Reshaping a minibinder for malate dehydrogenase

A phenylalanine on a loop of bacterial malate dehydrogenase, the target, lies against two helices of a 70-residue minibinder. Every structure and outcome here is computed, and none is measured.

Target sequence: MRKKISIIGAGNVGASTAQLIAQAGFADIVLFDIAEGMPQGKALDIAEACPLWNSPSSVKGTNNYADTKGSDIVLITAGFPRKPNMSRDDLLHANAEVIRAAAGAIAKTSPKAVIIVVTNPMDVMAQLAWKTTGFPYTRVMGMGGILDSSRLRTFLAWELNISPEDIEAIVLGGHGDQMVPLPRFTTAKGIPVTELLKPKTIESLIHRTRSGGAEIVSLLKSGSAYYAPSAAAFQMIKAIALDEKRMLPCAAYLNGEYGIKDVYLGVPVVLGKDGVEKIVEVKLTKEEKAQLKESCSSVKKLIKKLLI

Starting binder: DDDERERKKRLQAILKKIAKQNKEEGDDELYRQALEYLIEISKGSDHPEDRKVYKEAKKELKELFKEMAF

Predicted structure:
Amino acid sequence: MRKKISIIGAGNVGASTAQLIAQAGFADIVLFDIAEGMPQGKALDIAEACPLWNSPSSVKGTNNYADTKGSDIVLITAGFPRKPNMSRDDLLHANAEVIRAAAGAIAKTSPKAVIIVVTNPMDVMAQLAWKTTGFPYTRVMGMGGILDSSRLRTFLAWELNISPEDIEAIVLGGHGDQMVPLPRFTTAKGIPVTELLKPKTIESLIHRTRSGGAEIVSLLKSGSAYYAPSAAAFQMIKAIALDEKRMLPCAAYLNGEYGIKDVYLGVPVVLGKDGVEKIVEVKLTKEEKAQLKESCSSVKKLIKKLLI
Amino acid sequence: DDDERERKKRLQAILKKIAKQNKEEGDDELYRQALEYLIEISKGSDHPEDRKVYKEAKKELKELFKEMAF
């Protein structure tokens, strides 16, 4: 039997992720949204491409959580995007309610599922999803670090004039402005980038990475990134569905690792069929520890605002 | 209960603000989304305030679809 993957939110990220899974052909997809018709239309369009991809995957659009029953993996990407004209507190509380509703429904329909949260602010929303479902924390995680590191990999590859395939990067911390890239562990084919680029150049590319989402929004004028976010979500889904044991930077619950507890935060993890199967602890410099603690503090402020 | 009631009223106010802001900016997709969440959290309630929010949001959504059809 193919794995069953439900995607909560049929916006650009959700639908694009559904397409990637369908094209890969390893799972069946349920695309859910509260907007009547919209997930059905997108799912039908994706399903019509499956013969061209030689894909056996089914793609079903729905407005009913009952159709998610028995999902192996659930991606939650429903919610409002960040816009300059919208209050951060209003957005936080609106998206918290979206997460409570989605996670609450999934706890009933798919009590053994692994949950991946994309909805922003992602770290606190992953923690809220965990609290709402009551699942083991190893089965609830957030997509952030994979996207953040992929942006850094892209900029490094351009600077070095080599394939992005040859760059590996590790990014810790909260998703976005509070990320903690680790240049000491960032390499081109095993050669640390600190050997290949001047510190000032690396710092410039890290700065660009921290504002990566905002740069795309600025250029688009309306909307937000979804190609790279959907590819990042897909990589996590594939790792879990196929038990790949991939070492990937994701938001995971910390219970003493890195000297941090009671928070979801971006760290390197091993992803397999059971979700977060291992948290990888790397030795940090004093400065990297300070940055990670500051990132943790930022996320905990949002946890406090939601009283979780 | 009273705490649940107050949280729901605050969420409705937030969603109305999001809807208004996106309507004024001409962002029909986010305006629609805010209206649909207003409908979702208000449907099936016997509370008069919730029924009012539900009816108003459905009316606005119906008007939006008329405009989108042209």
């Amino acid at each position: 039997m193919r794995k069953k993957i439900s995607i909560i939110g049929a916006g650009n990220v959700g639908a694009s992720t559904a397409q990637l899974i369908a094209q890969a052909g390893f799972a069946d997809i349920v695309l859910f949204d509260i907007a009547e018709g919209m997930p059905q239309g997108k799912a039908l369009d994706i399903a019509e491409a499956c013969p061209l991809w030689n894909s056996p995957s089914s793609v079903k659009g729905t407005n009913n959580y009952a159709d998610t029953k028995g999902s192996d993996i659930v991606l939650i990407t429903a919610g409002f995007p960040r816009k300059p004209n919208m209050s951060r507190d209003d957005l936080l509380h609106a998206n918290a309610e979206v997460i409570r509703a989605a996670a609450g429904a999934i706890a009933k329909t798919s009590p053994k599922a692994v949950i991946i949260v994309v909805t922003n602010p992602m770290d606190v929303m992953a923690q809220l999803a965990w609290k709402t479902t009551g699942f083991p924390y190893t089965r609830v995680m957030g997509m952030g670090g994979i996207l953040d590191s992929s942006r850094l990999r892209t900029f490094l590859a351009w600077e070095l004039n080599i394939s992005p395939e040859d760059i590996e990067a590790i990014v810790l911390g909260g998703h976005g402005d509070q990320m903690v890239p680790l240049p000491r562990f960032t390499t081109a084919k095993g050669i640390p980038v600190t050997e290949l680029l001047k510190p000032k150049t690396i710092e410039s590319l890290i700065h660009r990475t921290r504002s990566g989402g905002a740069e795309i929004v600025s250029l688009l004028k309306s909307g937000s990134a979804y190609y790279a976010p959907s590819a990042a979500a897909f990589q996590m889904i594939k790792a879990i569905a196929l038990d790949e044991k991939r070492m990937l930077p994701c938001a995971a619950y910390l219970n003493g690792e890195y000297g941090i507890k009671d928070v979801y935060l971006g760290v390197p993890v091993v992803l397999g069929k059971d979700g977060v199967e291992k948290i990888v602890e790397v030795k940090l410099t004093k400065e990297e520890k300070a940055q990670l603690k500051e990132s943790c503090s930022s996320v905990k402020k949002l946890i406090k605002k939601l009283l979780i | 209960d009273d705490d649940e009631r107050e949280r729901k009223k605050r969420l409705q106010a937030i969603l109305k603000k999001i809807a208004k802001q996106n309507k004024e900016e001409g962002d029909d997709e986010l305006y629609r989304q805010a209206l649909e969440y207003l409908i979702e959290i208000s449907k099936g309630s016997d509370h008069p305030e919730d029924r009012k929010v539900y009816k108003e949001a459905k009316k606005e959504l119906k008007e939006l679809f008329k405009e989108m059809a042209f």

Each round mutates the baseline, the best binder so far. Target residues are always labelled as such; all others are the binder's.

Round 1. How would a variant with phenylalanine in place of both Gln21 and Ala34 compare with the baseline? Result: It is predicted to bind far worse, with no reliable bound structure. Gln21, on the first helix, hydrogen-bonds to the backbone of target Asn85, which phenylalanine's side chain cannot do. Ala34, on the second, sits against target Phe80, where a ring may not fit. Either mutation could be responsible.

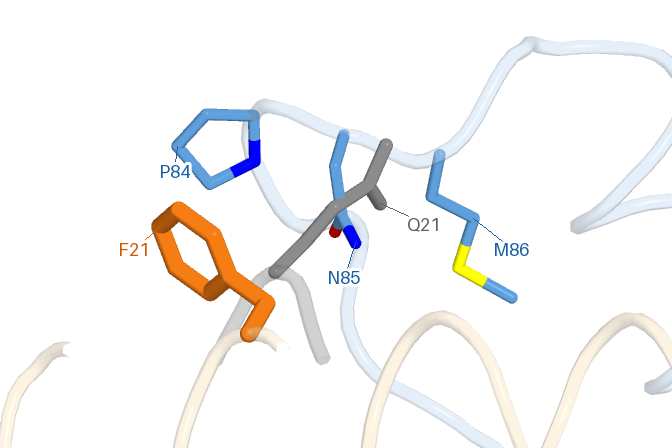
Phenylalanine in place of Gln21 near target Pro84, Asn85 and Met86, with the old side chain gray, the new one orange and target residues blue. These views use one predicted model apiece and draw its polar contacts as dashes; the text counts only contacts that most of the models share.

Round 2. Is tyrosine in place of Gln21 an improvement? Result: No, a predicted regression. The ring rests on target Lys83, Asn85 and Met86, but the backbone hydrogen bond goes, and nearby Glu25 loses its hold on target Lys83 and Asn85. Bulk here seems to disturb the polar contacts along this loop.

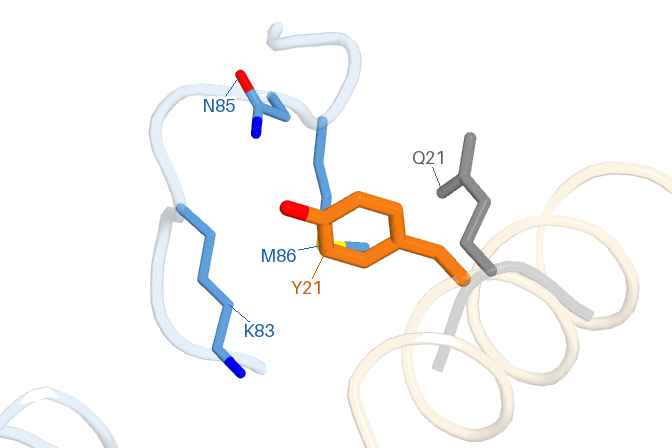
Tyrosine in place of Gln21, with target Lys83, Asn85 and Met86.

Round 3. What happens to binding with isoleucine in place of Asp27? Result: It likely drops sharply, and the model finds no dependable placement. Asp27, in the loop between the helices, forms a salt bridge with target Lys83. Isoleucine has no charge to offer, and may also suit the turn poorly.

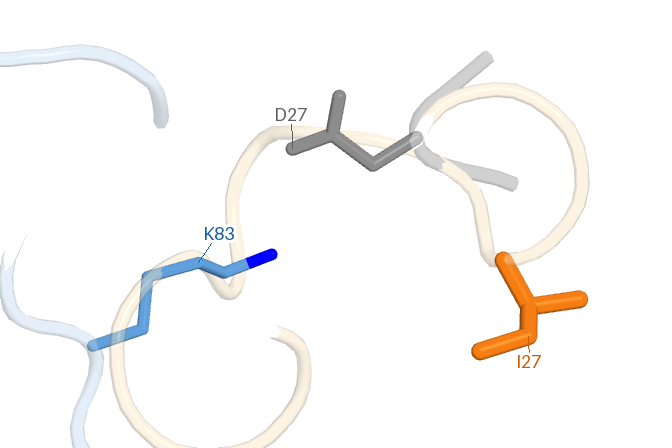
Isoleucine in place of Asp27, overlaid on the earlier pose beside target Lys83.

Round 4. What follows from serine in place of Arg10 and histidine in place of Ile14? Result: Predicted binding becomes much weaker, with no trustworthy complex. On the first helix, Arg10 has no lasting target contact, while Ile14 lies against target Asp90. That makes the polar histidine ring the likelier cause, though neither mutation is tested alone.

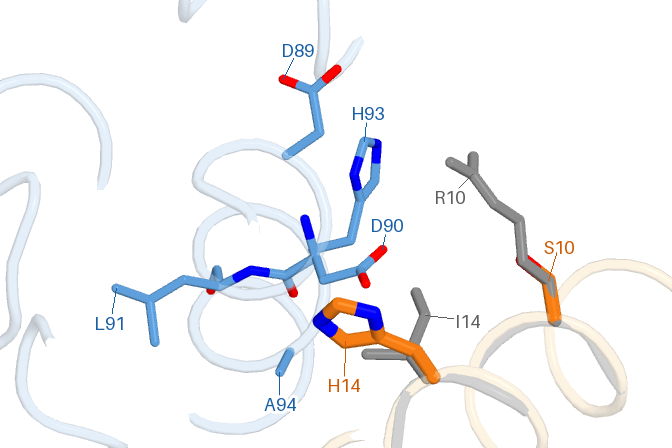
Histidine in place of Ile14 and serine in place of Arg10, overlaid on the earlier pose near target Asp90, His93 and Ala94.

Round 5. How would glutamine in place of Leu15 and phenylalanine in place of Leu30 change the interaction? Result: They are expected to weaken it greatly, leaving the binder's position uncertain. Leu15 touches target Phe80, and Leu30, on the second helix, meets target Pro81 and Lys83. Glutamine may be too polar for the first spot, or phenylalanine too large for the second.

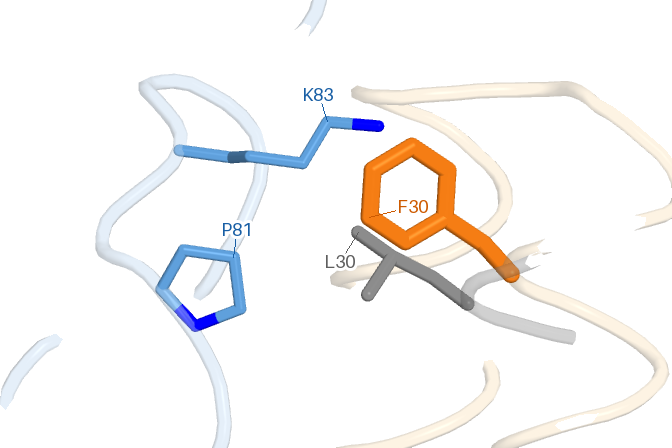
Phenylalanine in place of Leu30, overlaid on the earlier pose near target Pro81 and Lys83.

Round 6. Does the binder attach better with tryptophan in place of Gln21? Result: No, less well in the prediction. Like tyrosine, it trades the backbone hydrogen bond for packing against target Lys83, Asn85 and Met86. Glu25 lets go of target Asn85, and Leu30 of target Lys83. Arg32 gains a hydrogen bond to the backbone of target Glu36, apparently too little to compensate.

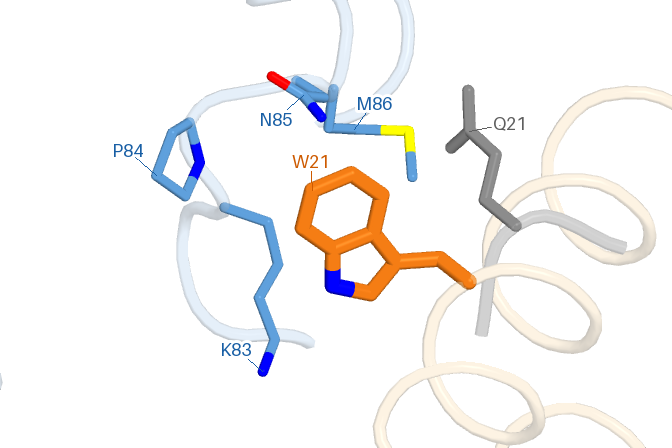
Tryptophan in place of Gln21, with target Lys83, Pro84, Asn85 and Met86.

Round 7. Would a variant with alanine in place of Leu30 and glutamine in place of Glu36 bind better or worse? Result: Worse than the baseline, as modelled. Glutamine still lies against target Ile34 and Ala35, and removes a negative charge near target Asp33. Alanine, however, gives up target Pro81 and Lys83 and only grazes target Phe80, while Gln33 loses its hydrogen bond to the backbone of target Gly79. The two mutations' effects cannot be separated.

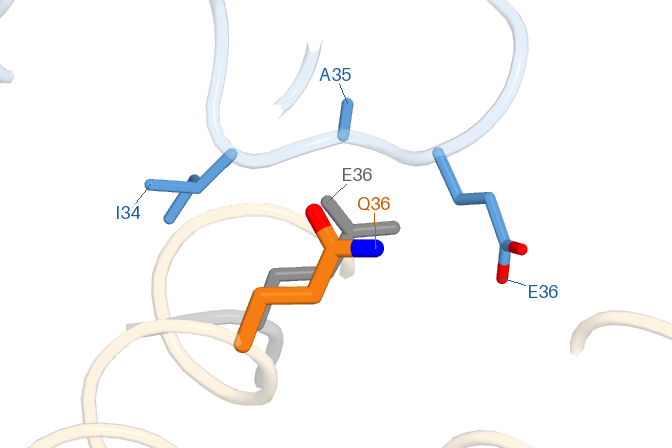
Glutamine in place of Glu36, with target Ile34, Ala35 and Glu36.

Round 8. Are arginine in place of Lys17 and asparagine in place of Gln33 an improvement? Result: Yes, a predicted improvement, and both enter the baseline. Arginine keeps the salt bridge to target Asp90. The shorter asparagine still hydrogen-bonds to the backbone of target Gly79 and touches target Phe80. Arg32 picks up the backbone of target Glu36, while Gln21 loses its bond to target Asn85. These contacts do not clearly explain the gain.

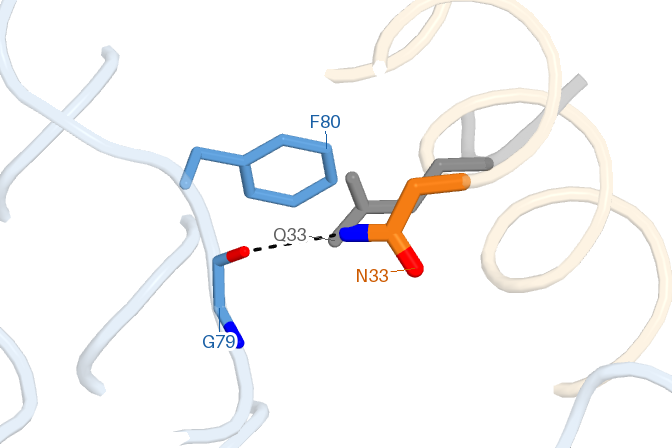
Asparagine in place of Gln33, with target Gly79 and Phe80.

Round 9. What happens with isoleucine in place of Leu15 and alanine in place of Glu36? Result: Binding likely goes down. Both positions keep their partners, target Phe80 for the first and target Ile34 and Ala35 for the second. Yet Asn33 and Ala34 come away from target Phe80, and Leu30 from target Lys83, suggesting that the second helix sits less snugly.

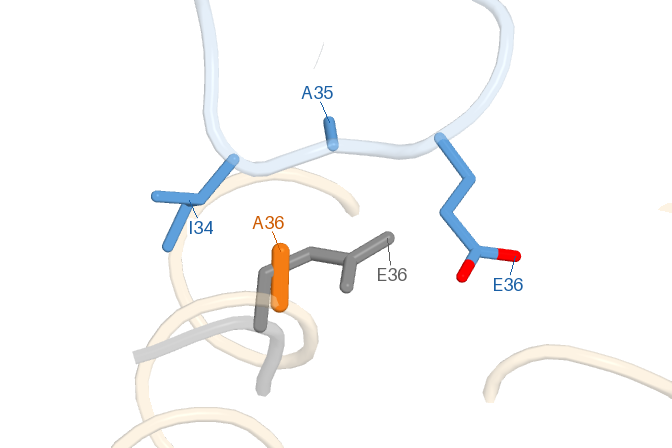
Alanine in place of Glu36, with target Ile34, Ala35 and Glu36.

Round 10. What consequence does phenylalanine in place of Ile41 have? Result: Predicted binding becomes stronger, and the mutation is kept. Isoleucine, on the second helix, makes no steady target contact, whereas the longer phenylalanine reaches target Glu97. Its ring probably covers the nonpolar stem of that side chain, outweighing a lost contact between Ile18 and target Met86.

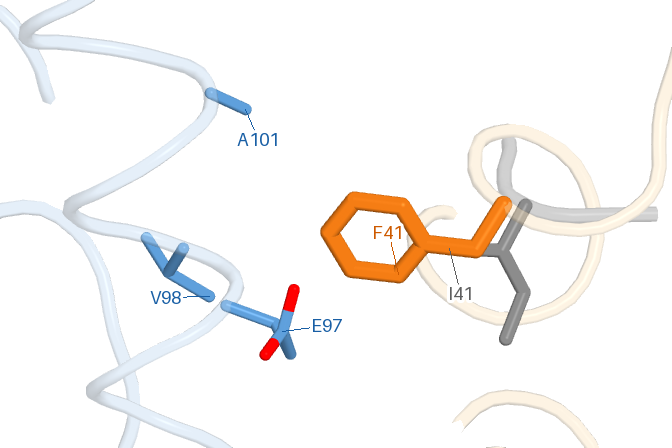
Phenylalanine in place of Ile41, with target Glu97, Val98 and Ala101.

Round 11. How would tyrosine in place of Asp27 and leucine in place of Arg32 change the interaction? Result: They would likely weaken it severely, and no convincing complex emerges. The new side chains can supply neither the salt bridge to target Lys83 nor the hydrogen bond to the backbone of target Glu36. Given round 3, losing Asp27 may be enough.

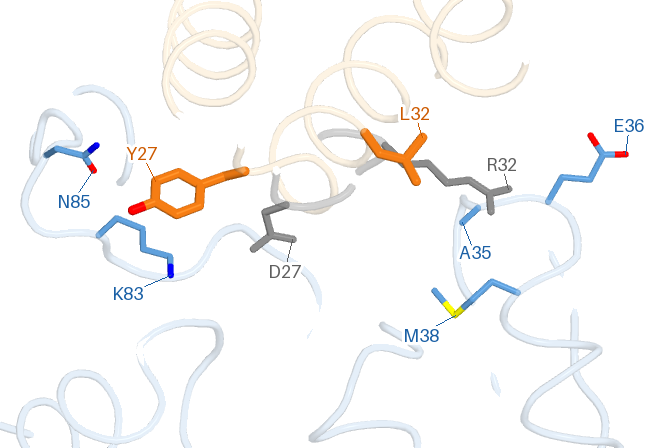
Leucine in place of Arg32 and tyrosine in place of Asp27, near target Glu36 and Lys83.

Round 12. Does the binder attach better with glutamine in place of Asn33 and isoleucine in place of Phe41? Result: No, far less well by prediction. Glutamine retains target Gly79 and Phe80, but isoleucine falls short of target Glu97, and Arg32 loses its hydrogen bond. Arg17 is the only remaining change from the start, so it seems unable to sustain the gains alone.

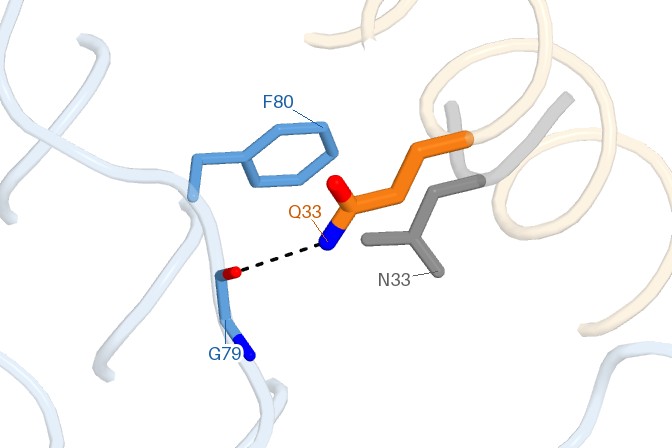
Glutamine in place of Asn33, with target Gly79 and Phe80.

Round 13. Would a variant with methionine in place of Leu30 and aspartate in place of Ala34 bind better or worse? Result: Much worse in the model, which cannot settle on a bound arrangement. Methionine resembles the leucine that meets target Pro81 and Lys83, whereas aspartate would press a charge against target Phe80. Aspartate is the stronger suspect, though untested alone.

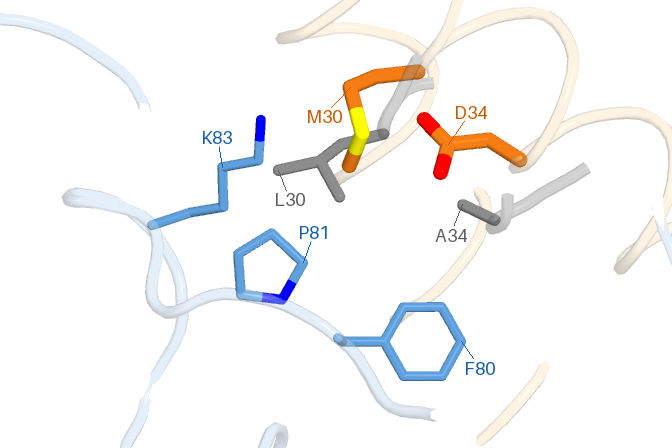
Methionine in place of Leu30 and aspartate in place of Ala34, near target Phe80, Pro81 and Lys83.

Round 14. Are threonine in place of Leu30 and tyrosine in place of Glu40 an improvement? Result: Yes, by prediction, and both carry forward. Threonine only brushes target Phe80, Pro81 and Lys83, so close packing there appears dispensable. Tyrosine keeps glutamate's contact with target Ile34, plausibly offering it a better nonpolar surface, and Ile18 regains target Met86. Neither mutation can be credited alone.

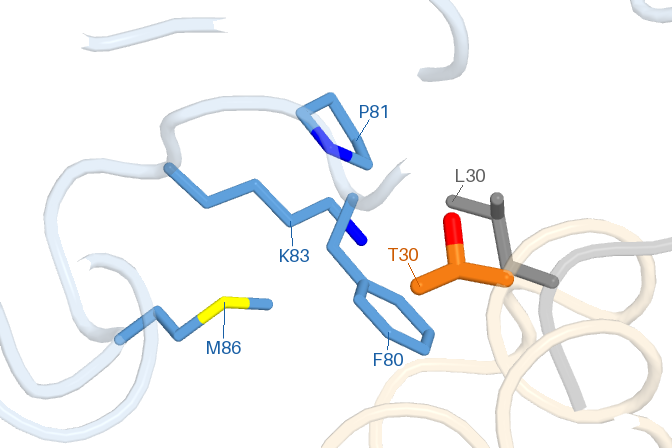
Threonine in place of Leu30, with target Phe80, Pro81, Lys83 and Met86.

Round 15. What happens with alanine in place of Asp2 and phenylalanine in place of Asn22? Result: Binding likely stays put, and the baseline stands. Position 2 has no steady target contact either way. Phenylalanine exchanges a hydrogen bond to target Lys83 for packing on target Lys83, Asn85 and Met86. Leu11 and Thr30 add packing too, but Glu25 loses its salt bridge and Arg32 its hydrogen bond, so the changes may cancel.

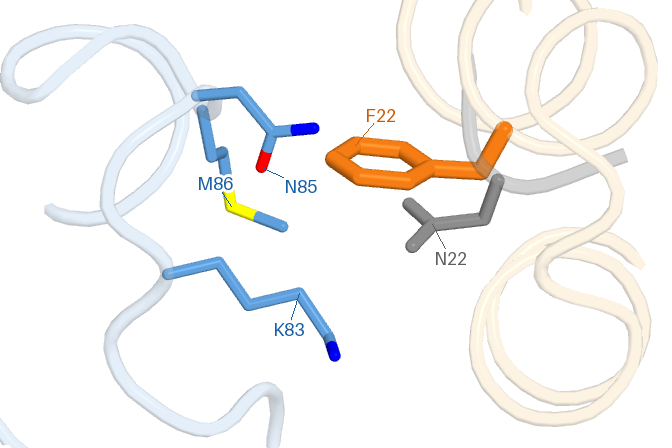
Phenylalanine in place of Asn22, with target Lys83, Asn85 and Met86.

The best design is that of round 14, carrying Arg17, Thr30, Asn33, Tyr40 and Phe41. It is predicted to bind far better than the start, with a confidently modelled interface.

Final binder: DDDERERKKRLQAILKRIAKQNKEEGDDETYRNALEYLIYFSKGSDHPEDRKVYKEAKKELKELFKEMAF

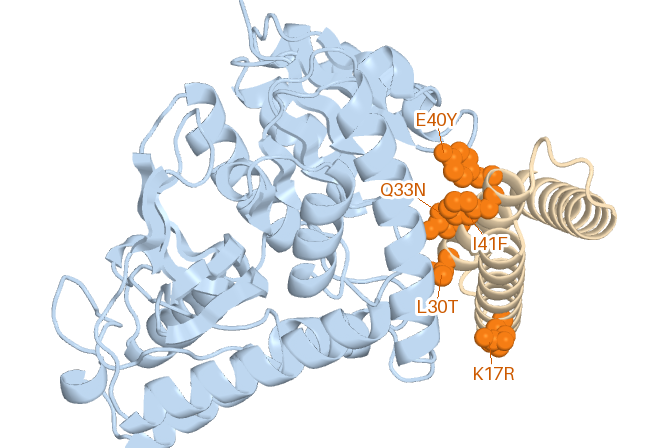
The final complex, with the target pale blue, the binder pale orange and side chains that differ from the start as orange spheres.

What does this target want from a binder? The predictions favor a nonpolar cradle for target Phe80, built from Leu15, Ile18, Tyr37 and a small Ala34, with Asn33 bonding to the backbone of target Gly79. They favor polar partners for target Lys83, especially Asp27, supported by Glu25, and a slim Gln21 beside target Asn85. Along the target's helix, Arg17 and Arg7 pair with target Asp90 and Glu97, while Ile14 and Leu11 pack against them.

Aromatic rings are favored at position 41, reaching target Glu97 and Ala101, and, in combination with Thr30, at position 40 against target Ile34. The predictions discourage rings at position 21 and hydrophobic replacements for Asp27. On the weaker evidence of paired mutations, they also argue against bulk or charge at position 34 and polar side chains at positions 14 and 15.